# Antibody Fv variants against ribosomal protein uS8

The binder covered a patch of small ribosomal subunit protein uS8 from Phocaeicola vulgatus where the end of a helix meets several strands and their neighbouring loops. This surface mixes exposed hydrophobic side chains with charged and polar groups.

Target sequence: MTDPIADYLTRLRNAISAKHRVVEVPASNLKKEITKILFDKGYILNYKFVEDGPQGTIKVALKYDSVNKVNAIKKLIRVSTPGLRKYTGYKDMPRVINGLGIAIISTSKGVMTNKEAAELKIGGEVLCYVY

Starting antibody Fv: VH: EVQLVESGGGLVQPGRSLRLSCAASGFDIDDVDINWVRQAPGKGLEWVSGISAWIRSASYADSVQGRFTISRDNGKNSLYLQMNSLRAEDTALYFCAKTSNKPGFPFAMDVWGQGTMVTVSS VL: QSELTQPRSVSGSPGQSVTISCTGSSSNIGAGNLVHWYQQHPGKAPKLLISGDSRASSGVPDRFSGSKSGNTASLTISGLQAEDEADYYCQSKERKKDTLVFGTGTDVTVL

Modelled complex:
């Protein structure tokens, strides 16, 4: 596995396209932090970290509108990759769809959204965009 | 039409048990998170318990932990609150409320029932 | 006891602006969790007005707006009207316990 984050995002995209309710992926600390942000910002319905082995599992309940069944996630875009890292300073924080989406940033103070990083005046590695 | 209807309230003596029901219509109860929220007479809102869709994780306020149990029956499209060891301070109007599935609305309760009254008194 | 602090009451004349504060801690509002606002008229169930800085639906008048800074969220009612007389509650998530928390409630009176 050369890019575990890209793999995670791809498994989410595939599950959304297939209209699955729950998706399971191997856990890692970075994946867990991304998952918490997706939940806190209302892109997934819920999640659970299951200690079922050395690495553990992340269960994600996907969020579909209760009436029209459209998923809360429109796009998941991998930005920084092992082959080409992408960084930003706090003054150059990306605006995702004019502020309607988020960028998830790995910073010295943890994994957070572009808005949170800007408020703390810190930069970091841009992991992905979500909208 | 999306709707939640609570039932099962009433007068009960301290130390006894009562089971509240919340019937959902217009959506599958298994597709959303649902909560119990109570309001003592003349007081504010207090979150009591919630249950997550699909992953079946339940959570409880400290004031009811160990005494109350939230559960659901997907076959009846209903949510339940089993209330044991009731105390006078549990007297309240109990609401059932579902969370919004809109992006940007995490943990927001967009549909509420009208509530069922529980009175715990000698 | 994990609760969000609101002023007990706020009043204003028709057409004035009023602001309701909602103060939490680093474990809820300060952790970056969104704050939601509910309106409750007497004898009625609460109604979701605001999630973060967004109105819950187009049925919520434009005069309602929400904001957040640090550990404090605010609901502003611009151009207060008689029907705005009600109780208002903020709500967020408590990070440590995966639980929800309501504010103490604010009684808005229209003079």
């Amino acid at each position: 596995m050369t890019d575990p984050i890209a793999d995670y995002l791809t498994r989410l995209r595939n599950a959304i396209s297939a209209k699955h309710r729950v998706v399971e992926v191997p856990a890692s600390n970075l994946k867990k932090e991304i998952t918490k942000i997706l939940f806190d910002k209302g892109y997934i319905l819920n999640y659970k970290f299951v200690e079922d082995g050395p690495q553990g599992t992340i269960k994600v309940a996907l969020k579909y509108d209760s009436v029209n069944k459209v998923n809360a996630i429109k796009k998941l875009i991998r930005v920084s990759t092992p082959g080409l890292r992408k960084y930003t300073g706090y003054k150059d924080m990306p605006r995702v769809i004019n502020g309607l989406g988020i960028a998830i940033i790995s910073t010295s103070k943890g994994v957070m959204t572009n808005k949170e990083a800007a408020e703390l005046k810190i930069g970091g590695e841009v992991l992905c965009y979500v909208y | 039409e999306v709707q939640l209807v609570e039932s099962g309230g009433g007068l009960v003596q301290p130390g006894r048990s009562l089971r509240l029901s919340c019937a959902a219509s217009g959506f599958d109860i298994d597709d959303v998170d649902i909560n119990w929220v109570r309001q003592a007479p003349g007081k504010g809102l207090e979150w009591v318990s919630g249950i997550s869709a699909w992953i079946r994780s339940a959570s409880y306020a400290d004031s009811v932990q160990g005494r109350f149990t939230i559960s659901r029956d997907n076959g009846k499209n209903s949510l339940y609150l089993q209330m044991n060891s009731l105390r006078a301070e549990d007297t309240a109007l109990y609401f059932c409320a579902k969370t919004s599935n809109k992006p940007g609305f995490p943990f927001a309760m967009d549909v509420w029932g009208q509530g069922t009254m529980v009175t715990v008194s000698s | 006891q994990s609760e969000l602090t609101q002023p007990r009451s706020v009043s204003g004349s028709p057409g004035q602006s009023v602001t309701i504060s909602c103060t939490g801690s680093s474990s809820n509002i300060g952790a970056g969790n969104l704050v939601h606002w509910y309106q409750q008229h007497p004898g009625k169930a609460p109604k979701l007005l605001i999630s973060g800085d967004s109105r819950a639906s187009s049925g919520v008048p434009d005069r309602f707006s929400g904001s957040k800074s640090g550990n404090t969220a605010s609901l502003t009612i611009s151009g207060l009207q008689a029907e705005d007389e009600a109780d208002y509650y903020c709500q967020s998530k408590e990070r440590k316990k995966d639980t929800l928390v309501f504010g103490t409630g604010t009684d808005v009176t229209v003079l």

All structures and binding effects described here were inferred by computation, not observed. Binder residues are marked HC (heavy chain) or LC (light chain), and unmarked residues belong to the target. Numbering is sequential along each chain and follows no antibody scheme. The starting design served as the first lead.

## Step 1: HC P106W and LC K93L

HC P106 in CDR-H3 rested against K41 and G42, while LC K93 in CDR-L3 grazed F39 and D40. Were the binder to take on tryptophan and leucine at these positions, the predicted result would be a large loss of binding.

The variant could not be placed reliably on the target. A bulky indole may not fit where the compact proline sat, though removing a positive charge near D40 could also have mattered.

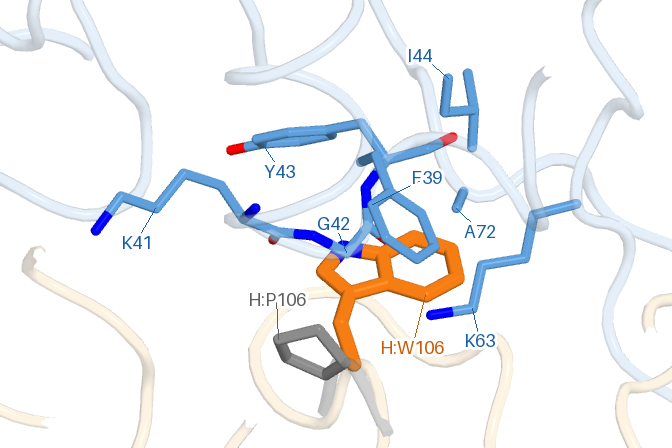
HC P106W is overlaid on the earlier pose near K41, G42 and Y43, with the old side chain gray, the new one orange and target residues blue. These views use one predicted model apiece and draw its polar contacts as dashes; the text goes by what most predictions agree on, which may be fewer bonds.

## Step 2: HC F27W and HC P103N

HC F27 in CDR-H1 had no lasting target contact, whereas HC P103 in CDR-H3 lay against A72. As a result of the two mutations, predicted affinity fell sharply.

No dependable binding geometry emerged. Asparagine may have loosened a loop that proline held in shape, or tryptophan may have disturbed CDR-H1 from within.

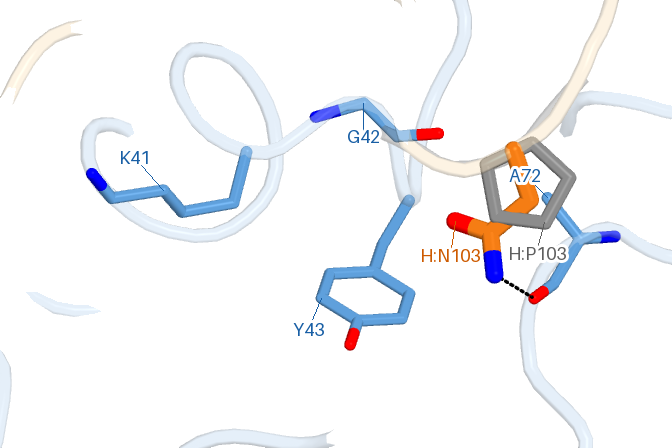
HC P103N is shown with K41, G42, Y43 and A72.

## Step 3: HC I55G and HC F107L

HC I55 in CDR-H2 covered the strand residues N46, Y47 and K48, and HC F107 in CDR-H3 met the helix at F39 and D40. The modelled complex with both side chains reduced bound far less tightly than the current lead.

Its arrangement was uncertain. Glycine removes a side chain and leucine gives up an aromatic face, so packing probably suffered at one or both sites.

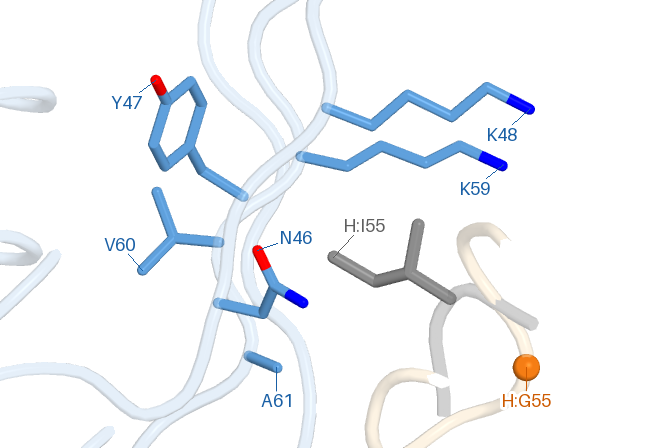
HC I55G is overlaid on the earlier pose beside N46, Y47 and K48.

## Step 4: HC I55N

This mutation replaced only the isoleucine lying across N46, Y47 and K48. With asparagine there, the expected result was a severe loss of binding.

The new contacts could not be resolved. Asparagine is close to isoleucine in size, which points to polarity as the likely problem: burying an amide is costly unless it finds hydrogen-bond partners.

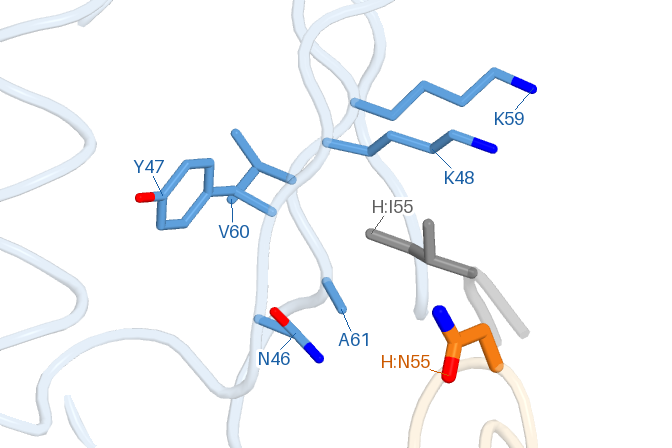
HC I55N is shown among N46, Y47, K48 and A61.

## Step 5: HC P103S and HC F107S

Serines replaced both the proline against A72 and the phenylalanine against F39 and D40. Computed affinity dropped steeply as a result.

The variant had no well-defined placement. Small polar side chains presumably could not replace the nonpolar rings, although the cost could not be divided between the two.

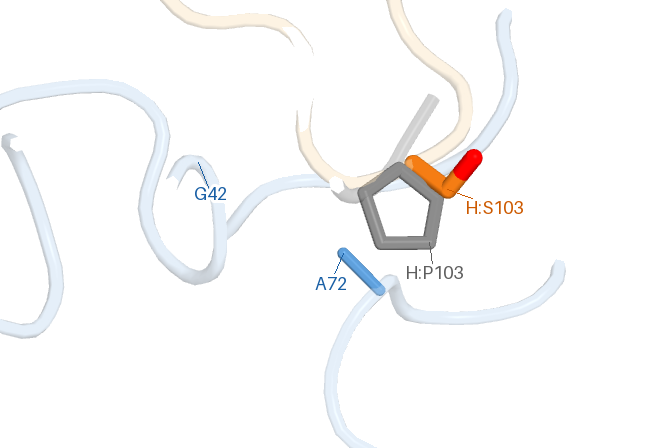
HC P103S is overlaid on the earlier pose near G42 and A72.

## Step 6: HC W54D

HC W54 in CDR-H2 leaned on V22 and A61. The aspartate variant was predicted to bind much less tightly than the current lead.

No trustworthy complex was obtained. The mutation exchanged a broad aromatic surface for a short carboxylate, which probably both removed packing and put a charge beside nonpolar residues.

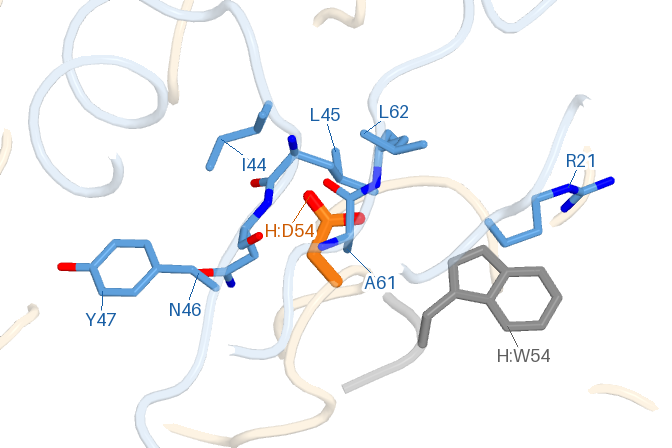
HC W54D is overlaid on the earlier pose near R21, L45 and A61.

## Step 7: HC S52T and HC F105I

HC S52 in CDR-H2 hydrogen-bonded to N46, and HC F105 in CDR-H3 only brushed K63. Were the binder to adopt threonine and isoleucine, predicted binding would stay about the same. The lead remained the starting design.

HC T52 made only slight contact with N46, and HC I105 with K41. Neither the serine's hydrogen bond nor this aromatic ring seemed essential, though opposing effects could have cancelled.

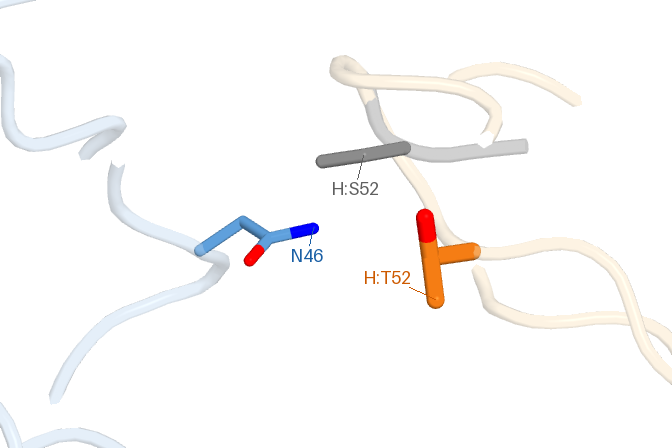
HC S52T is shown next to N46.

## Step 8: LC N33S

LC N33 in CDR-L1 made a glancing contact with D40. As a result of the change to serine, predicted affinity increased, and the variant became the current lead.

LC S33 had no persistent target contact. Elsewhere, HC D30 gained a salt bridge with R21 and HC P103 settled against Y43, while HC P106 lost its contact with G42. The smaller side chain may have acted indirectly, letting the Fv sit a little differently.

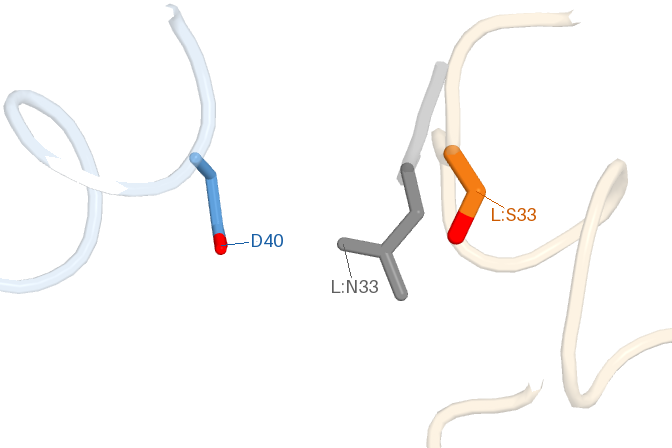
LC N33S is shown next to D40.

## Step 9: HC A53G and LC D98E

HC A53 in CDR-H2 sat against L45 and made a backbone hydrogen bond to N46. LC D98 in CDR-L3 had no regular partner on the target. The modelled complex with both mutations bound more tightly than the current lead, and both were carried forward.

HC G53 only skimmed L45, and LC E98 lightly touched F39. HC D31 gained a salt bridge with K69, and HC S52 gained packing and a hydrogen bond with N46. HC D30 lost its bridge to R21, and HC W54 lost contacts with Y47 and K59. Glycine may have let CDR-H2 resettle, but neither mutation was tested alone.

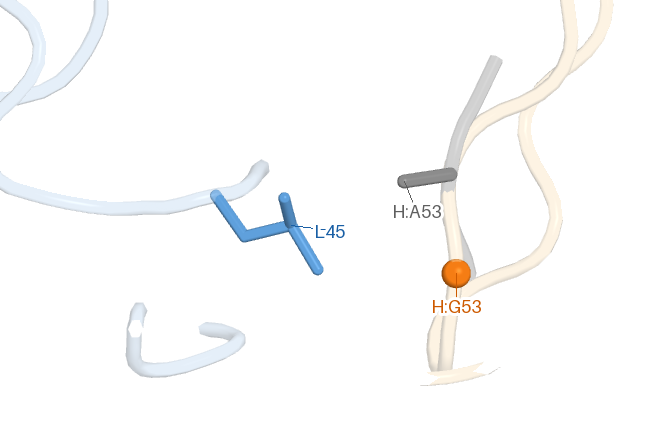
HC A53G is shown next to L45.

## Step 10: HC I55N

In the current lead, HC I55 spanned Y47, K48, K59, V60 and A61. Were this design to take on asparagine, the computed result would be a large loss of binding.

As in step 4, the variant could not be positioned with confidence. The altered loop apparently still depended on a nonpolar side chain against the strands.

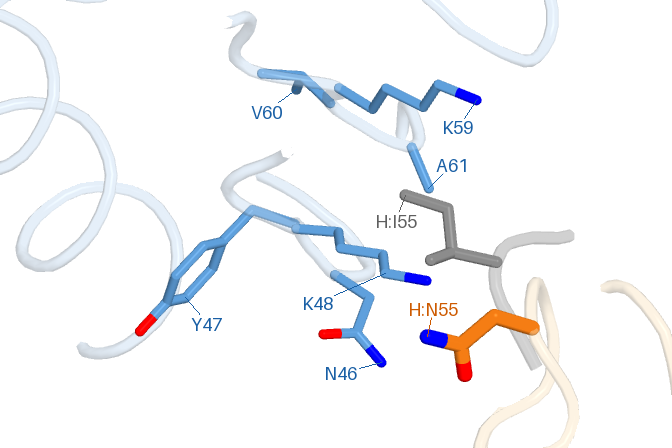
HC I55N is shown with Y47, K48, K59, V60 and A61.

## Step 11: HC S52D

HC S52 both pressed against N46 and hydrogen-bonded to it. With the change to aspartate, predicted affinity decreased greatly.

No reliable structure showed the new contacts. Since threonine had been tolerated in step 7, the likelier cause was a charge in a confined spot, more than the loss of serine's hydrogen bond.

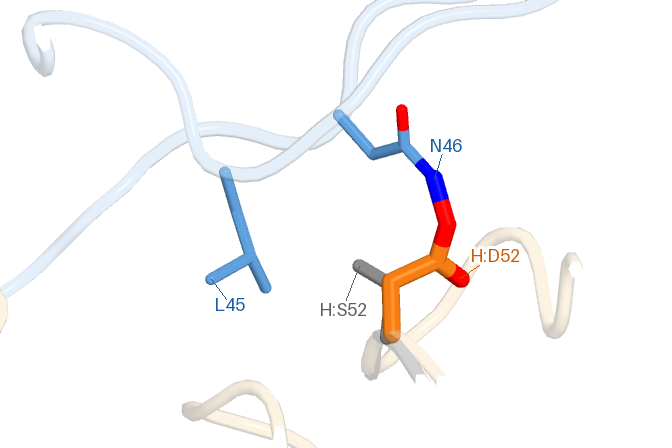
HC S52D is shown beside L45 and N46.

## Step 12: HC G53M and HC F107Y

HC G53 was in marginal contact with L45, and HC F107 rested on F39. The variant with methionine and tyrosine was predicted to bind more tightly than the current lead and replaced it.

HC Y107 kept the aromatic contact with F39, while HC M53 had no consistent target contact. HC D33 gained packing against L45 and N46 and a hydrogen bond to N46. The HC D31 bridge to K69, the HC S52 hydrogen bond to N46 and the HC I55 contact with V60 were lost. The gain may reflect this rearrangement around N46, and it could not be assigned to either mutation.

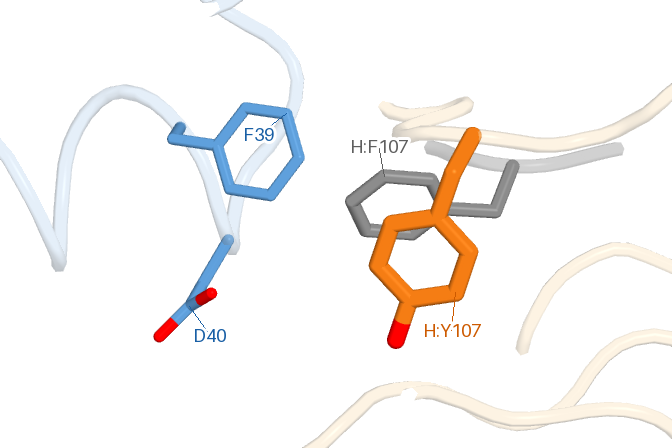
HC F107Y is shown beside F39 and D40.

## Step 13: HC M53V and HC R56G

HC M53 did not steadily engage the target, and HC R56, also in CDR-H2, made a backbone hydrogen bond to K48. Were they to become valine and glycine, the expected result would be weaker binding. The pair was not kept.

HC V53 likewise found no stable partner, and HC G56 only grazed K48. The backbone hydrogen bond between HC G104 and G42 also disappeared. Glycine's flexibility or valine's branching may have shifted the loop, although the contacts did not explain the effect on CDR-H3.

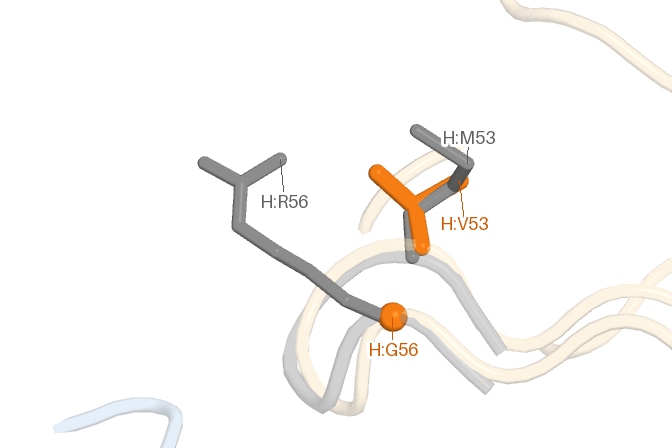
HC R56G and HC M53V are shown, with no target residue near enough to be drawn.

## Step 14: HC I55N and LC S33N

HC I55 now lay among V22, N46, Y47, K48, K59 and A61. LC S33, here returned to asparagine, had no lasting contact. As a result of these mutations, computed affinity fell far below that of the current lead.

The binding geometry was unresolved. Steps 4 and 10 suggested that HC I55N sufficed to explain the loss, though undoing step 8 may have added to it.

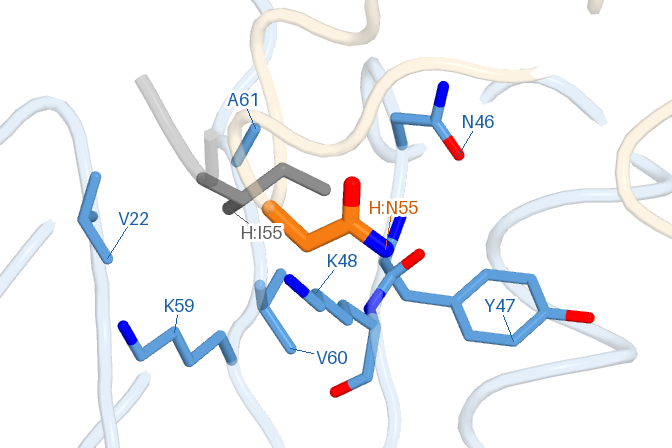
HC I55N is overlaid on the earlier pose near V22, Y47, K48 and A61.

## Step 15: HC M53G and HC I55N

Glycine returned in place of HC M53, which lacked a steady contact, and asparagine replaced HC I55 in its site on the strands. The modelled complex bound far less tightly than the current lead.

No credible placement was found. Any flexibility that glycine added seemed unable to compensate for a polar residue at HC position 55.

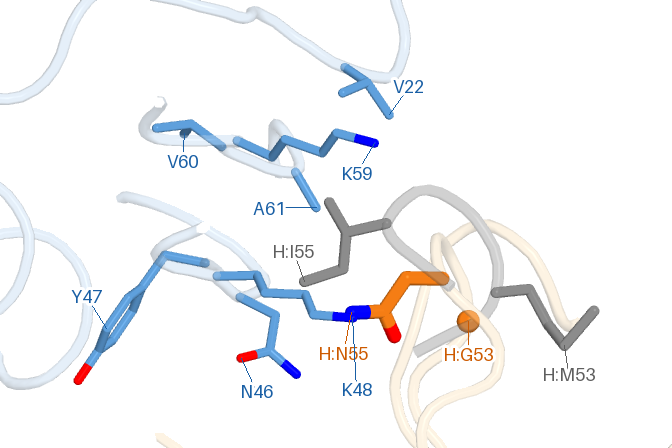
HC I55N and HC M53G are shown with V22, N46, Y47 and A61.

## The design with HC A53M, HC F107Y, LC N33S and LC D98E

The lead from step 12 was the best overall. It was predicted to bind far better than the start, with moderate confidence in its modelled interface.

Final sequence: VH: EVQLVESGGGLVQPGRSLRLSCAASGFDIDDVDINWVRQAPGKGLEWVSGISMWIRSASYADSVQGRFTISRDNGKNSLYLQMNSLRAEDTALYFCAKTSNKPGFPYAMDVWGQGTMVTVSS VL: QSELTQPRSVSGSPGQSVTISCTGSSSNIGAGSLVHWYQQHPGKAPKLLISGDSRASSGVPDRFSGSKSGNTASLTISGLQAEDEADYYCQSKERKKETLVFGTGTDVTVL

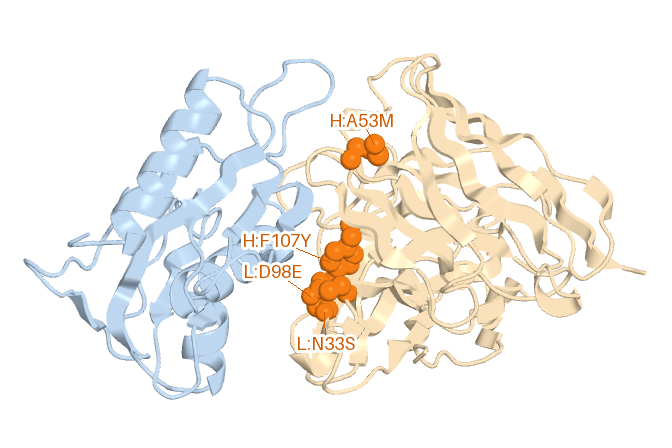
The whole final complex is shown with the target pale blue, the binder pale orange and side chains that differ from the start as orange spheres.

## What the target wants from a binder

On the strands, the predictions favored hydrophobic CDR-H2 side chains: an aromatic HC W54 against R21 and V22, and an aliphatic HC I55 against the patch around Y47 and A61. Beside N46, HC position 52 suited a small neutral residue.

At the helix, they favored an aromatic ring at HC position 107 against F39. The CDR-H3 prolines, HC P103 on A72 and HC P106 on D40 and G42, appeared worth keeping, as did HC R56 with its backbone bond to K48. The evidence for these four positions came only from paired mutations.

Polar contacts completed the final model, including salt bridges from HC D31 to R21 and LC R95 to D40, and the HC D33 hydrogen bond to N46, though these were not tested directly. Serine was preferred to asparagine at LC position 33, and HC positions 53 and 105 allowed some variation.

The changes most clearly disfavored by the predictions were asparagine at HC position 55 and aspartate at HC position 52 or 54, each of which alone caused a large computed loss of binding.